# Nanobody design against a DUF2642 domain-containing protein

The target is a DUF2642 domain-containing protein from Paenibacillaceae: MKTSAEIDLLQLKMAVTLQHEVVVKLFTGDMMTGIPKWNKNPKGVQIRTVEGAVWVLLEEIEHVTRIIPFKS

The starting nanobody, numbered sequentially like the target: EVQLVESGGGLVQPGRSLTLSCAASGFTFSTADMGWYRQAPGKQRELVAAIIEEYIVYADSVKGRFTISRDNAKNSIYLQMNSLRPEDTALYYCAATAFEGLPGDEYWGQGTQVTVSS

Backbone model:
Amino acid sequence: MKTSAEIDLLQLKMAVTLQHEVVVKLFTGDMMTGIPKWNKNPKGVQIRTVEGAVWVLLEEIEHVTRIIPFKS
Amino acid sequence: EVQLVESGGGLVQPGRSLTLSCAASGFTFSTADMGWYRQAPGKQRELVAAIIEEYIVYADSVKGRFTISRDNAKNSIYLQMNSLRPEDTALYYCAATAFEGLPGDEYWGQGTQVTVSS
């Protein structure tokens, strides 16, 4: 059984691999949208938004929604 | 030091099969997410197949023809490529993403060439 944190991490892993955007909601209530990338610190993830790259600690994340592209 | 070493590439005729291997070292293999990517001349590197935790994903173009597998005892992943087509011609890379035991981002091997031609 996966915890909610483990499910969110899986969504990030999928999005990095598949190059999908995510919406990340923080426990502060802040939200950001972008393509996630891993870097050298395994406790966090970089979110590459249209306004710039934002480093986010995994422990600060309340929820991750993966945006799956619609093909037309 | 993280090392990923691909092997098994070669020149084959259309419709034939190949098995690629990737031997890994320098990180905790059993917990890493791993995959195969390919790059044809003049094109961007693209996902072929990946194992992410218990899930396996494939690019649409290879689904049903290619199979990725993992052998934790040998610290290796494999790509079984069946019904090969000329458009599968590319340099194939093994890649790993690990959350513990490894500093930094994604890790990549040097690649193994697969050429499908009559």

All structures and effects on binding here are computed predictions, not measurements.

## CDR3 and the target loop around K43

Round 1. Following P103Y, the binder is predicted to bind more tightly than the starting design. The CDR3 proline has no steady target contact, whereas tyrosine lies against the target's K43 and G44 and hydrogen-bonds to its E59. Binder L102 also reaches target L58. This variant becomes the parent, the design that further edits build on.

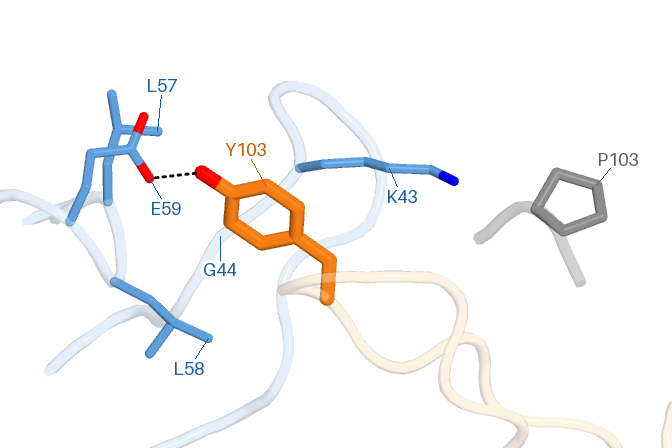
P103Y near target K43, G44 and E59, with the old side chain gray, the new one orange and target residues blue. These views use one predicted model apiece and draw its polar contacts as dashes; the text goes by what most predictions agree on, which may be fewer bonds.

Round 2. Consider Y103L, which improves predicted binding over the parent. Leucine gives up the hydrogen bond to target E59 but keeps K43 and G44, adds W38, P42 and L58, and forms a backbone hydrogen bond with N41. Binder L102 moves from target L58 to K40, N41 and P42. The closer fit to this loop seems to outweigh some packing lost elsewhere, and the edit is kept.

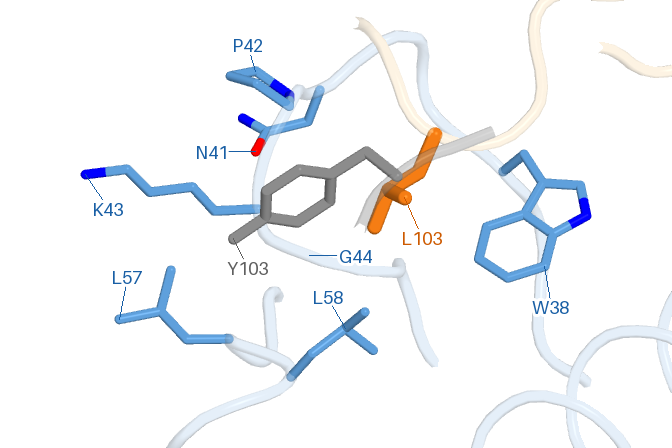
Y103L among target W38, N41, P42, K43, G44 and L58.

## Around the target's K13, T17 and W38

Round 3. The D33G variant, modelled with the target, appears to be a far weaker binder. In the parent, D33 of CDR1 forms a salt bridge with K13 on a target helix. Glycine cannot supply that charge, and the variant cannot be placed on the target with confidence.

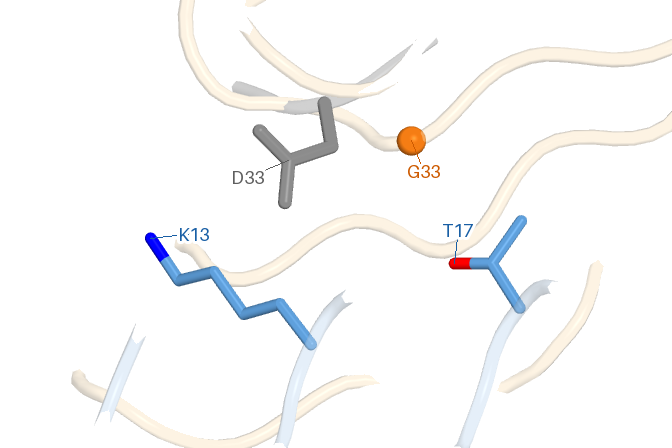
D33G beside target K13 and T17.

Round 4. The F99Y variant's predicted affinity sinks far below the parent's. Either ring at this CDR3 position rests against target K13 and W38, but with tyrosine, binder L102 loses target K40 and N41, and binder V57 loses target M14. The added hydroxyl may unsettle the fit, despite new contacts from binder D105 and E106.

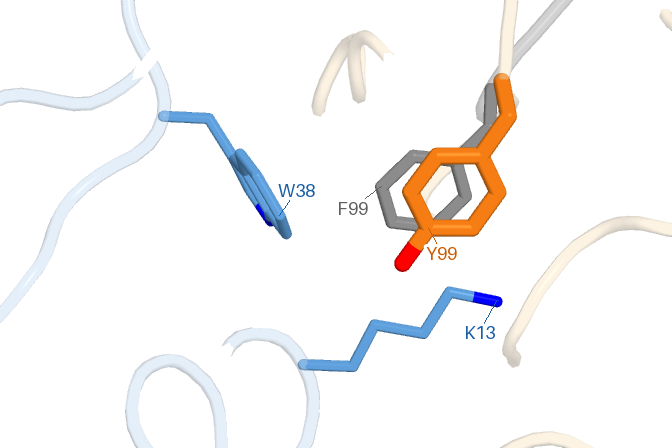
F99Y beside target K13 and W38.

Round 5. With T97W introduced, computed affinity falls sharply. The CDR3 threonine only grazes target W38, while tryptophan meets V16, T17 and W38. Other contacts appear too, but binder E54 loses its salt bridge to target K2, and binder L47 and V57 lose target T17 and M14, respectively. The bulky ring probably gains its contacts by displacing useful ones.

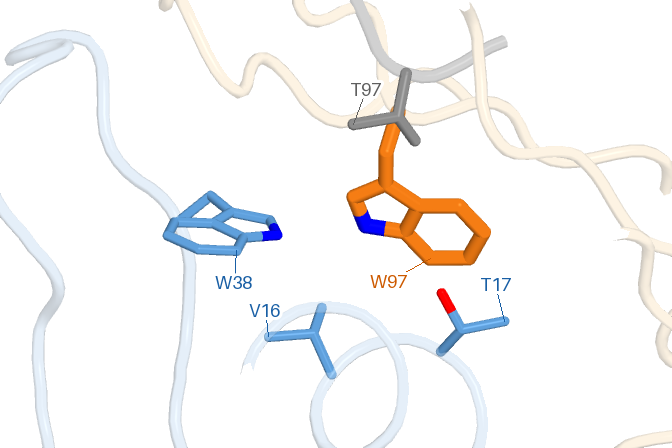
T97W beside target V16, T17 and W38.

Round 6. Following I52L in CDR2, the binder is expected to bind much less tightly. Leucine touches the same target residues as isoleucine: K13, M14 and T17. Yet binder L102 loses target N41 and P42, and binder L103 loses its backbone bond to N41. Different branching against the helix may shift how CDR3 meets the loop.

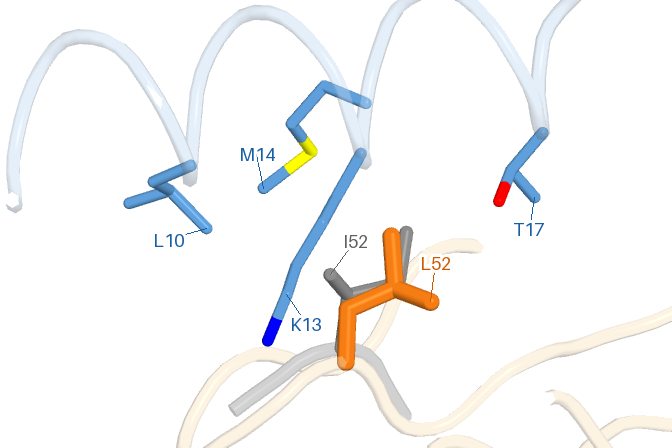
I52L against target L10, K13, M14 and T17.

## The target's P42 loop and M14 helix

Round 7. Consider G104R in CDR3, which strengthens modelled binding. Glycine hardly reaches target W38. Arginine lies against W38 and P42, hydrogen-bonds to the backbone of N39, and pairs its own backbone with that of P42. Binder L102 leaves the loop and returns to target L58, while binder F99 and D33 gain packing with target L9 and K13, respectively. A long side chain with a hydrogen-donating tip seems to suit this loop, and R104 joins the parent.

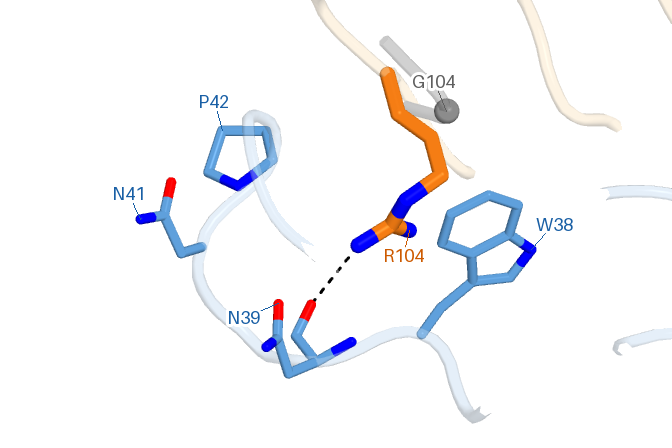
G104R beside target W38, N39, N41 and P42.

Round 8. Modelled in the complex, the D33S variant looks much weaker than the parent. Aspartate both packs against target K13 and pairs with its charge, whereas serine scarcely reaches it. A small polar group is apparently no substitute for the salt bridge.

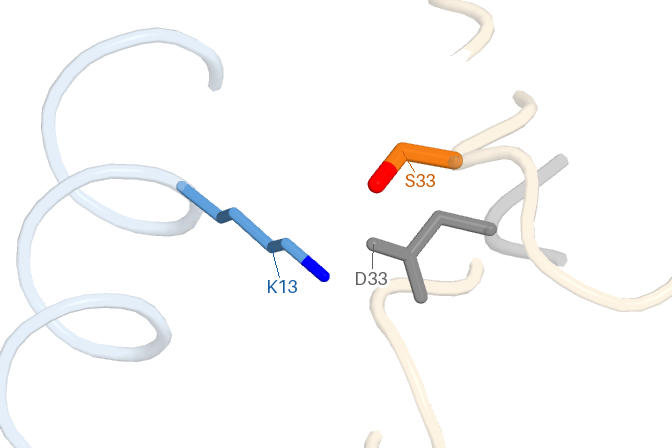
D33S beside target K13.

Round 9. The I52Y variant's expected affinity drops far below the parent's. Tyrosine keeps isoleucine's contacts, adds target L10 and hydrogen-bonds to target T17. However, binder E53 loses both target L10 and its salt bridge to K13, and binder V57 loses target M14. The larger ring likely crowds out its neighbours.

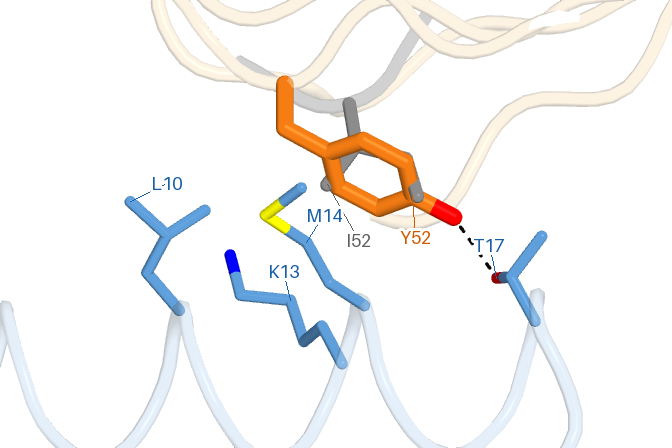
I52Y against target L10, K13, M14 and T17.

Round 10. With L103K introduced, predicted affinity holds about steady. In the current parent, L103 contacts just P42 and K43 of the target, and lysine does the same, perhaps using its hydrocarbon stem. The parent retains leucine.

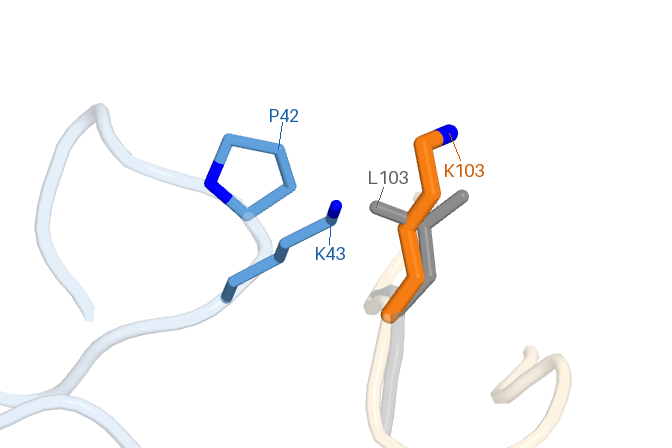
L103K beside target P42 and K43.

Round 11. Following I52H, the binder is predicted to hold the target far less tightly. It adopts a different pose, in which histidine touches target M14 and L18 instead of K13, M14 and T17. A flat, polar ring seems a poor match for the space that isoleucine fills.

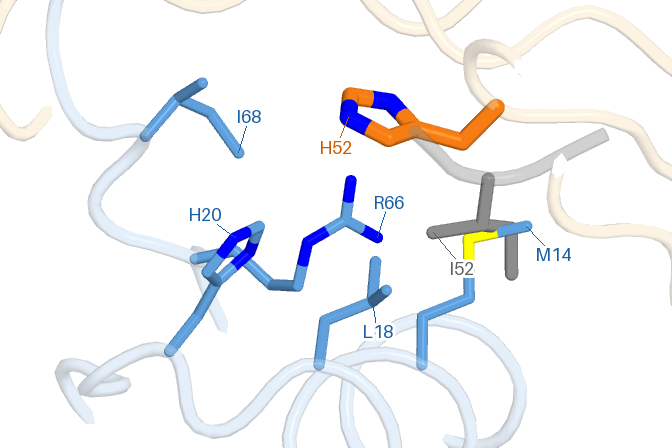
I52H with target M14, L18, H20, R66 and I68.

## CDR3 and CDR1 side chains

Round 12. Consider L102V, which greatly worsens computed binding. The CDR3 leucine rests on target L58 and E59, while valine only brushes K40 and P42. Binder L103 loses target P42 and K43, and binder F99 loses target L9. Leucine's extra reach may help seat the rest of CDR3.

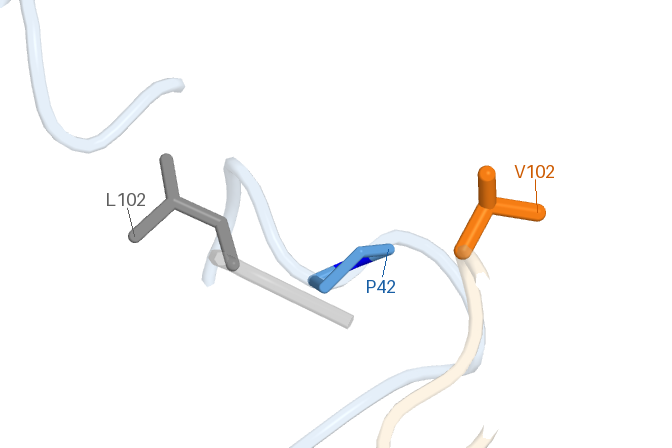
L102V near target P42.

Round 13. The A32S variant, modelled with the target, seems to bind about as well as the parent. Neither residue at this CDR1 position makes a steady target contact, which probably explains the tolerance. Alanine stays.

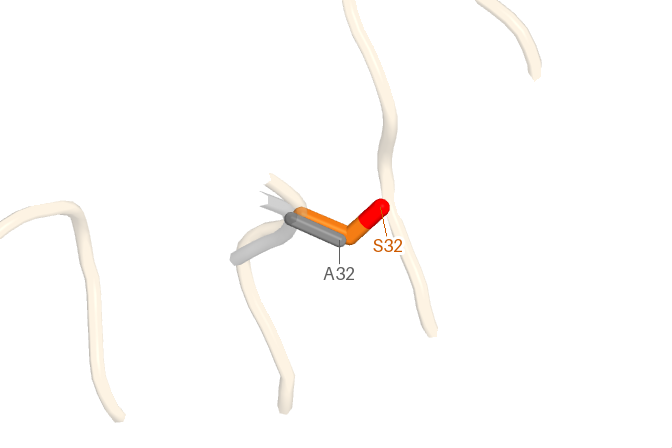
A32S, with no target residue near enough to draw.

Round 14. The F99H variant's predicted affinity lands far below the parent's. Histidine keeps target K13 and W38 but loses L9. Binder L102 also comes off target L58 and E59, and binder L103 off target K43. Together with F99Y, this suggests that the site prefers a wholly nonpolar ring.

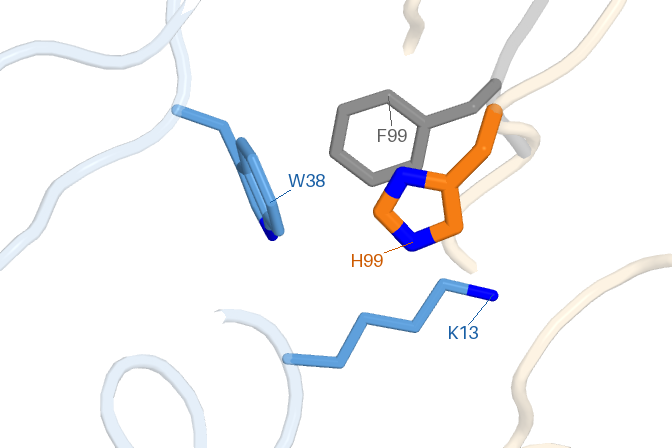
F99H beside target K13 and W38.

Round 15. With R104E introduced, modelled affinity falls steeply. Glutamate still touches target W38, but loses the packing with P42 and the hydrogen bonds to N39 and P42. Binder F99 loses target L9 as well. One likely reason is that a carboxylate cannot donate hydrogen bonds to the loop's backbone carbonyls.

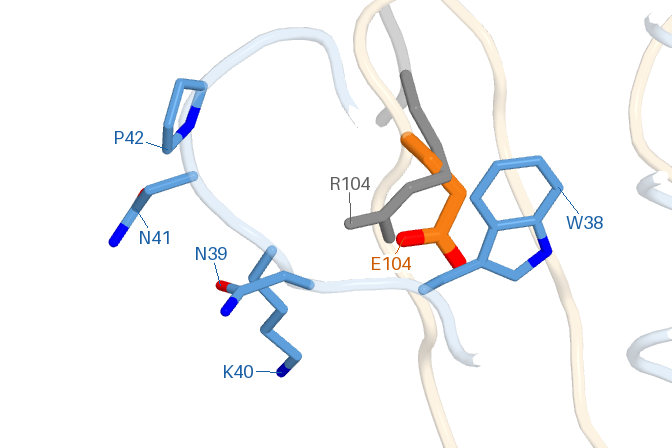
R104E beside the target loop from W38 to P42.

Round 16. Following D33Y, the binder is expected to bind far more weakly. Tyrosine puts a large neutral ring in place of the acid that pairs with target K13, and no reliable pose emerges. Glycine, serine and tyrosine differ widely in size, so the missing charge is the likeliest common cause.

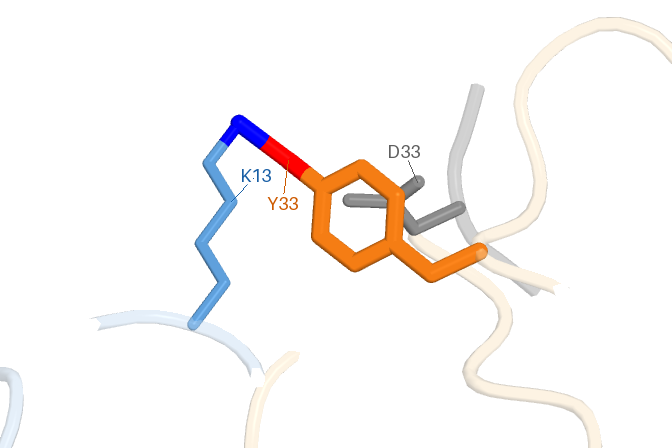
D33Y beside target K13.

## CDR2 near target L10 and CDR3 near target P42

Round 17. Consider Y55F in CDR2, which leaves predicted binding essentially unchanged. Both rings sit against target L10, so the hydroxyl appears to contribute little. The parent keeps tyrosine.

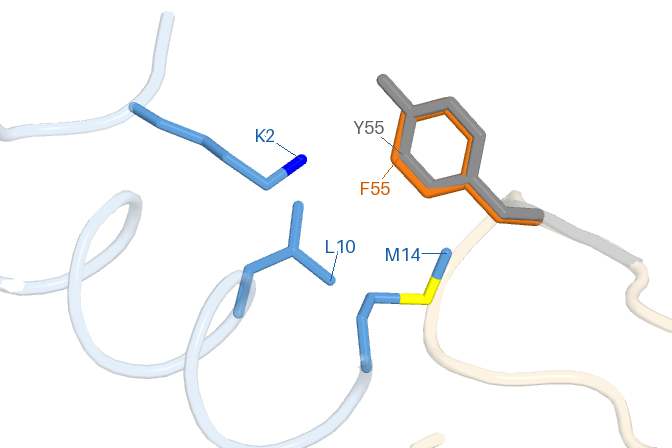
Y55F near target K2, L10 and M14.

Round 18. The E53L variant, as modelled, appears to be a much weaker binder. The CDR2 glutamate forms salt bridges with target K2 and K13 and lies against L10. Leucine preserves only the L10 contact, suggesting that charge pairing is this position's main contribution.

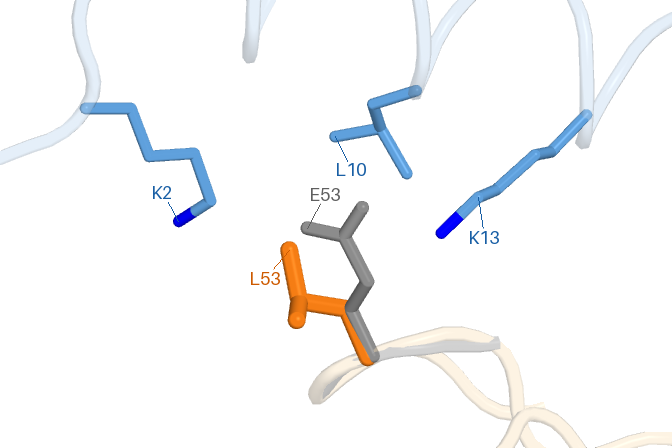
E53L near target K2, L10 and K13.

Round 19. The R104H variant's computed affinity drops below the parent's, though less severely than with glutamate. Histidine keeps the packing with target W38 and P42 and the backbone pairing with P42. It hydrogen-bonds to the target backbone at P42 and G44 instead of N39, which may only partly replace arginine's longer reach and positive charge.

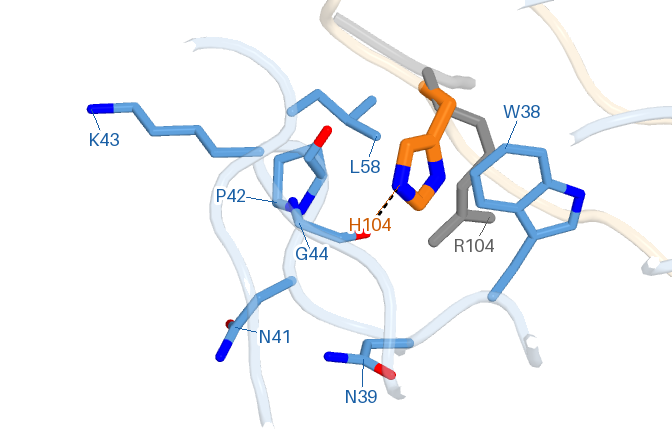
R104H among target W38, N39, P42 and G44.

## The whole interface

The best design carries P103L, reached through tyrosine, and G104R. It has a confidently modelled interface and is predicted to bind far better than the starting nanobody.

The P103L/G104R sequence: EVQLVESGGGLVQPGRSLTLSCAASGFTFSTADMGWYRQAPGKQRELVAAIIEEYIVYADSVKGRFTISRDNAKNSIYLQMNSLRPEDTALYYCAATAFEGLLRDEYWGQGTQVTVSS

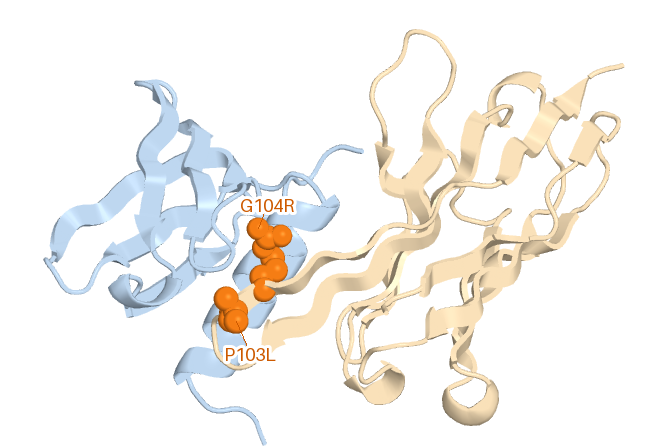
The final complex, with the target pale blue, the binder pale orange and the P103L/G104R side chains as orange spheres.

Along the target's helix, the predictions favor acidic side chains beside closely fitted hydrophobic ones. Binder D33 and E53 pair with target K13, and binder E53 and E54 with target K2. Every tested removal of charge at 33 or 53 is very costly. Against target K13, M14 and T17, binder position 52 favors isoleucine, even over leucine. Binder L47, Y55 and V57 add packing, and phenylalanine serves about as well at 55.

In CDR3, the predictions favor phenylalanine at 99 against target L9, K13 and W38, and leucine at 102 to reach target L58 and E59. Position 103 takes leucine or lysine against target P42 and K43. Position 104 does best with arginine, which covers target W38 and hydrogen-bonds to the loop backbone.

The changes to avoid are polar rings at binder positions 52 and 99, tryptophan at 97, a shorter side chain at 102 and an acid at 104. Extra contacts at one position are a poor guide when they come at the expense of the salt bridges and packing around it.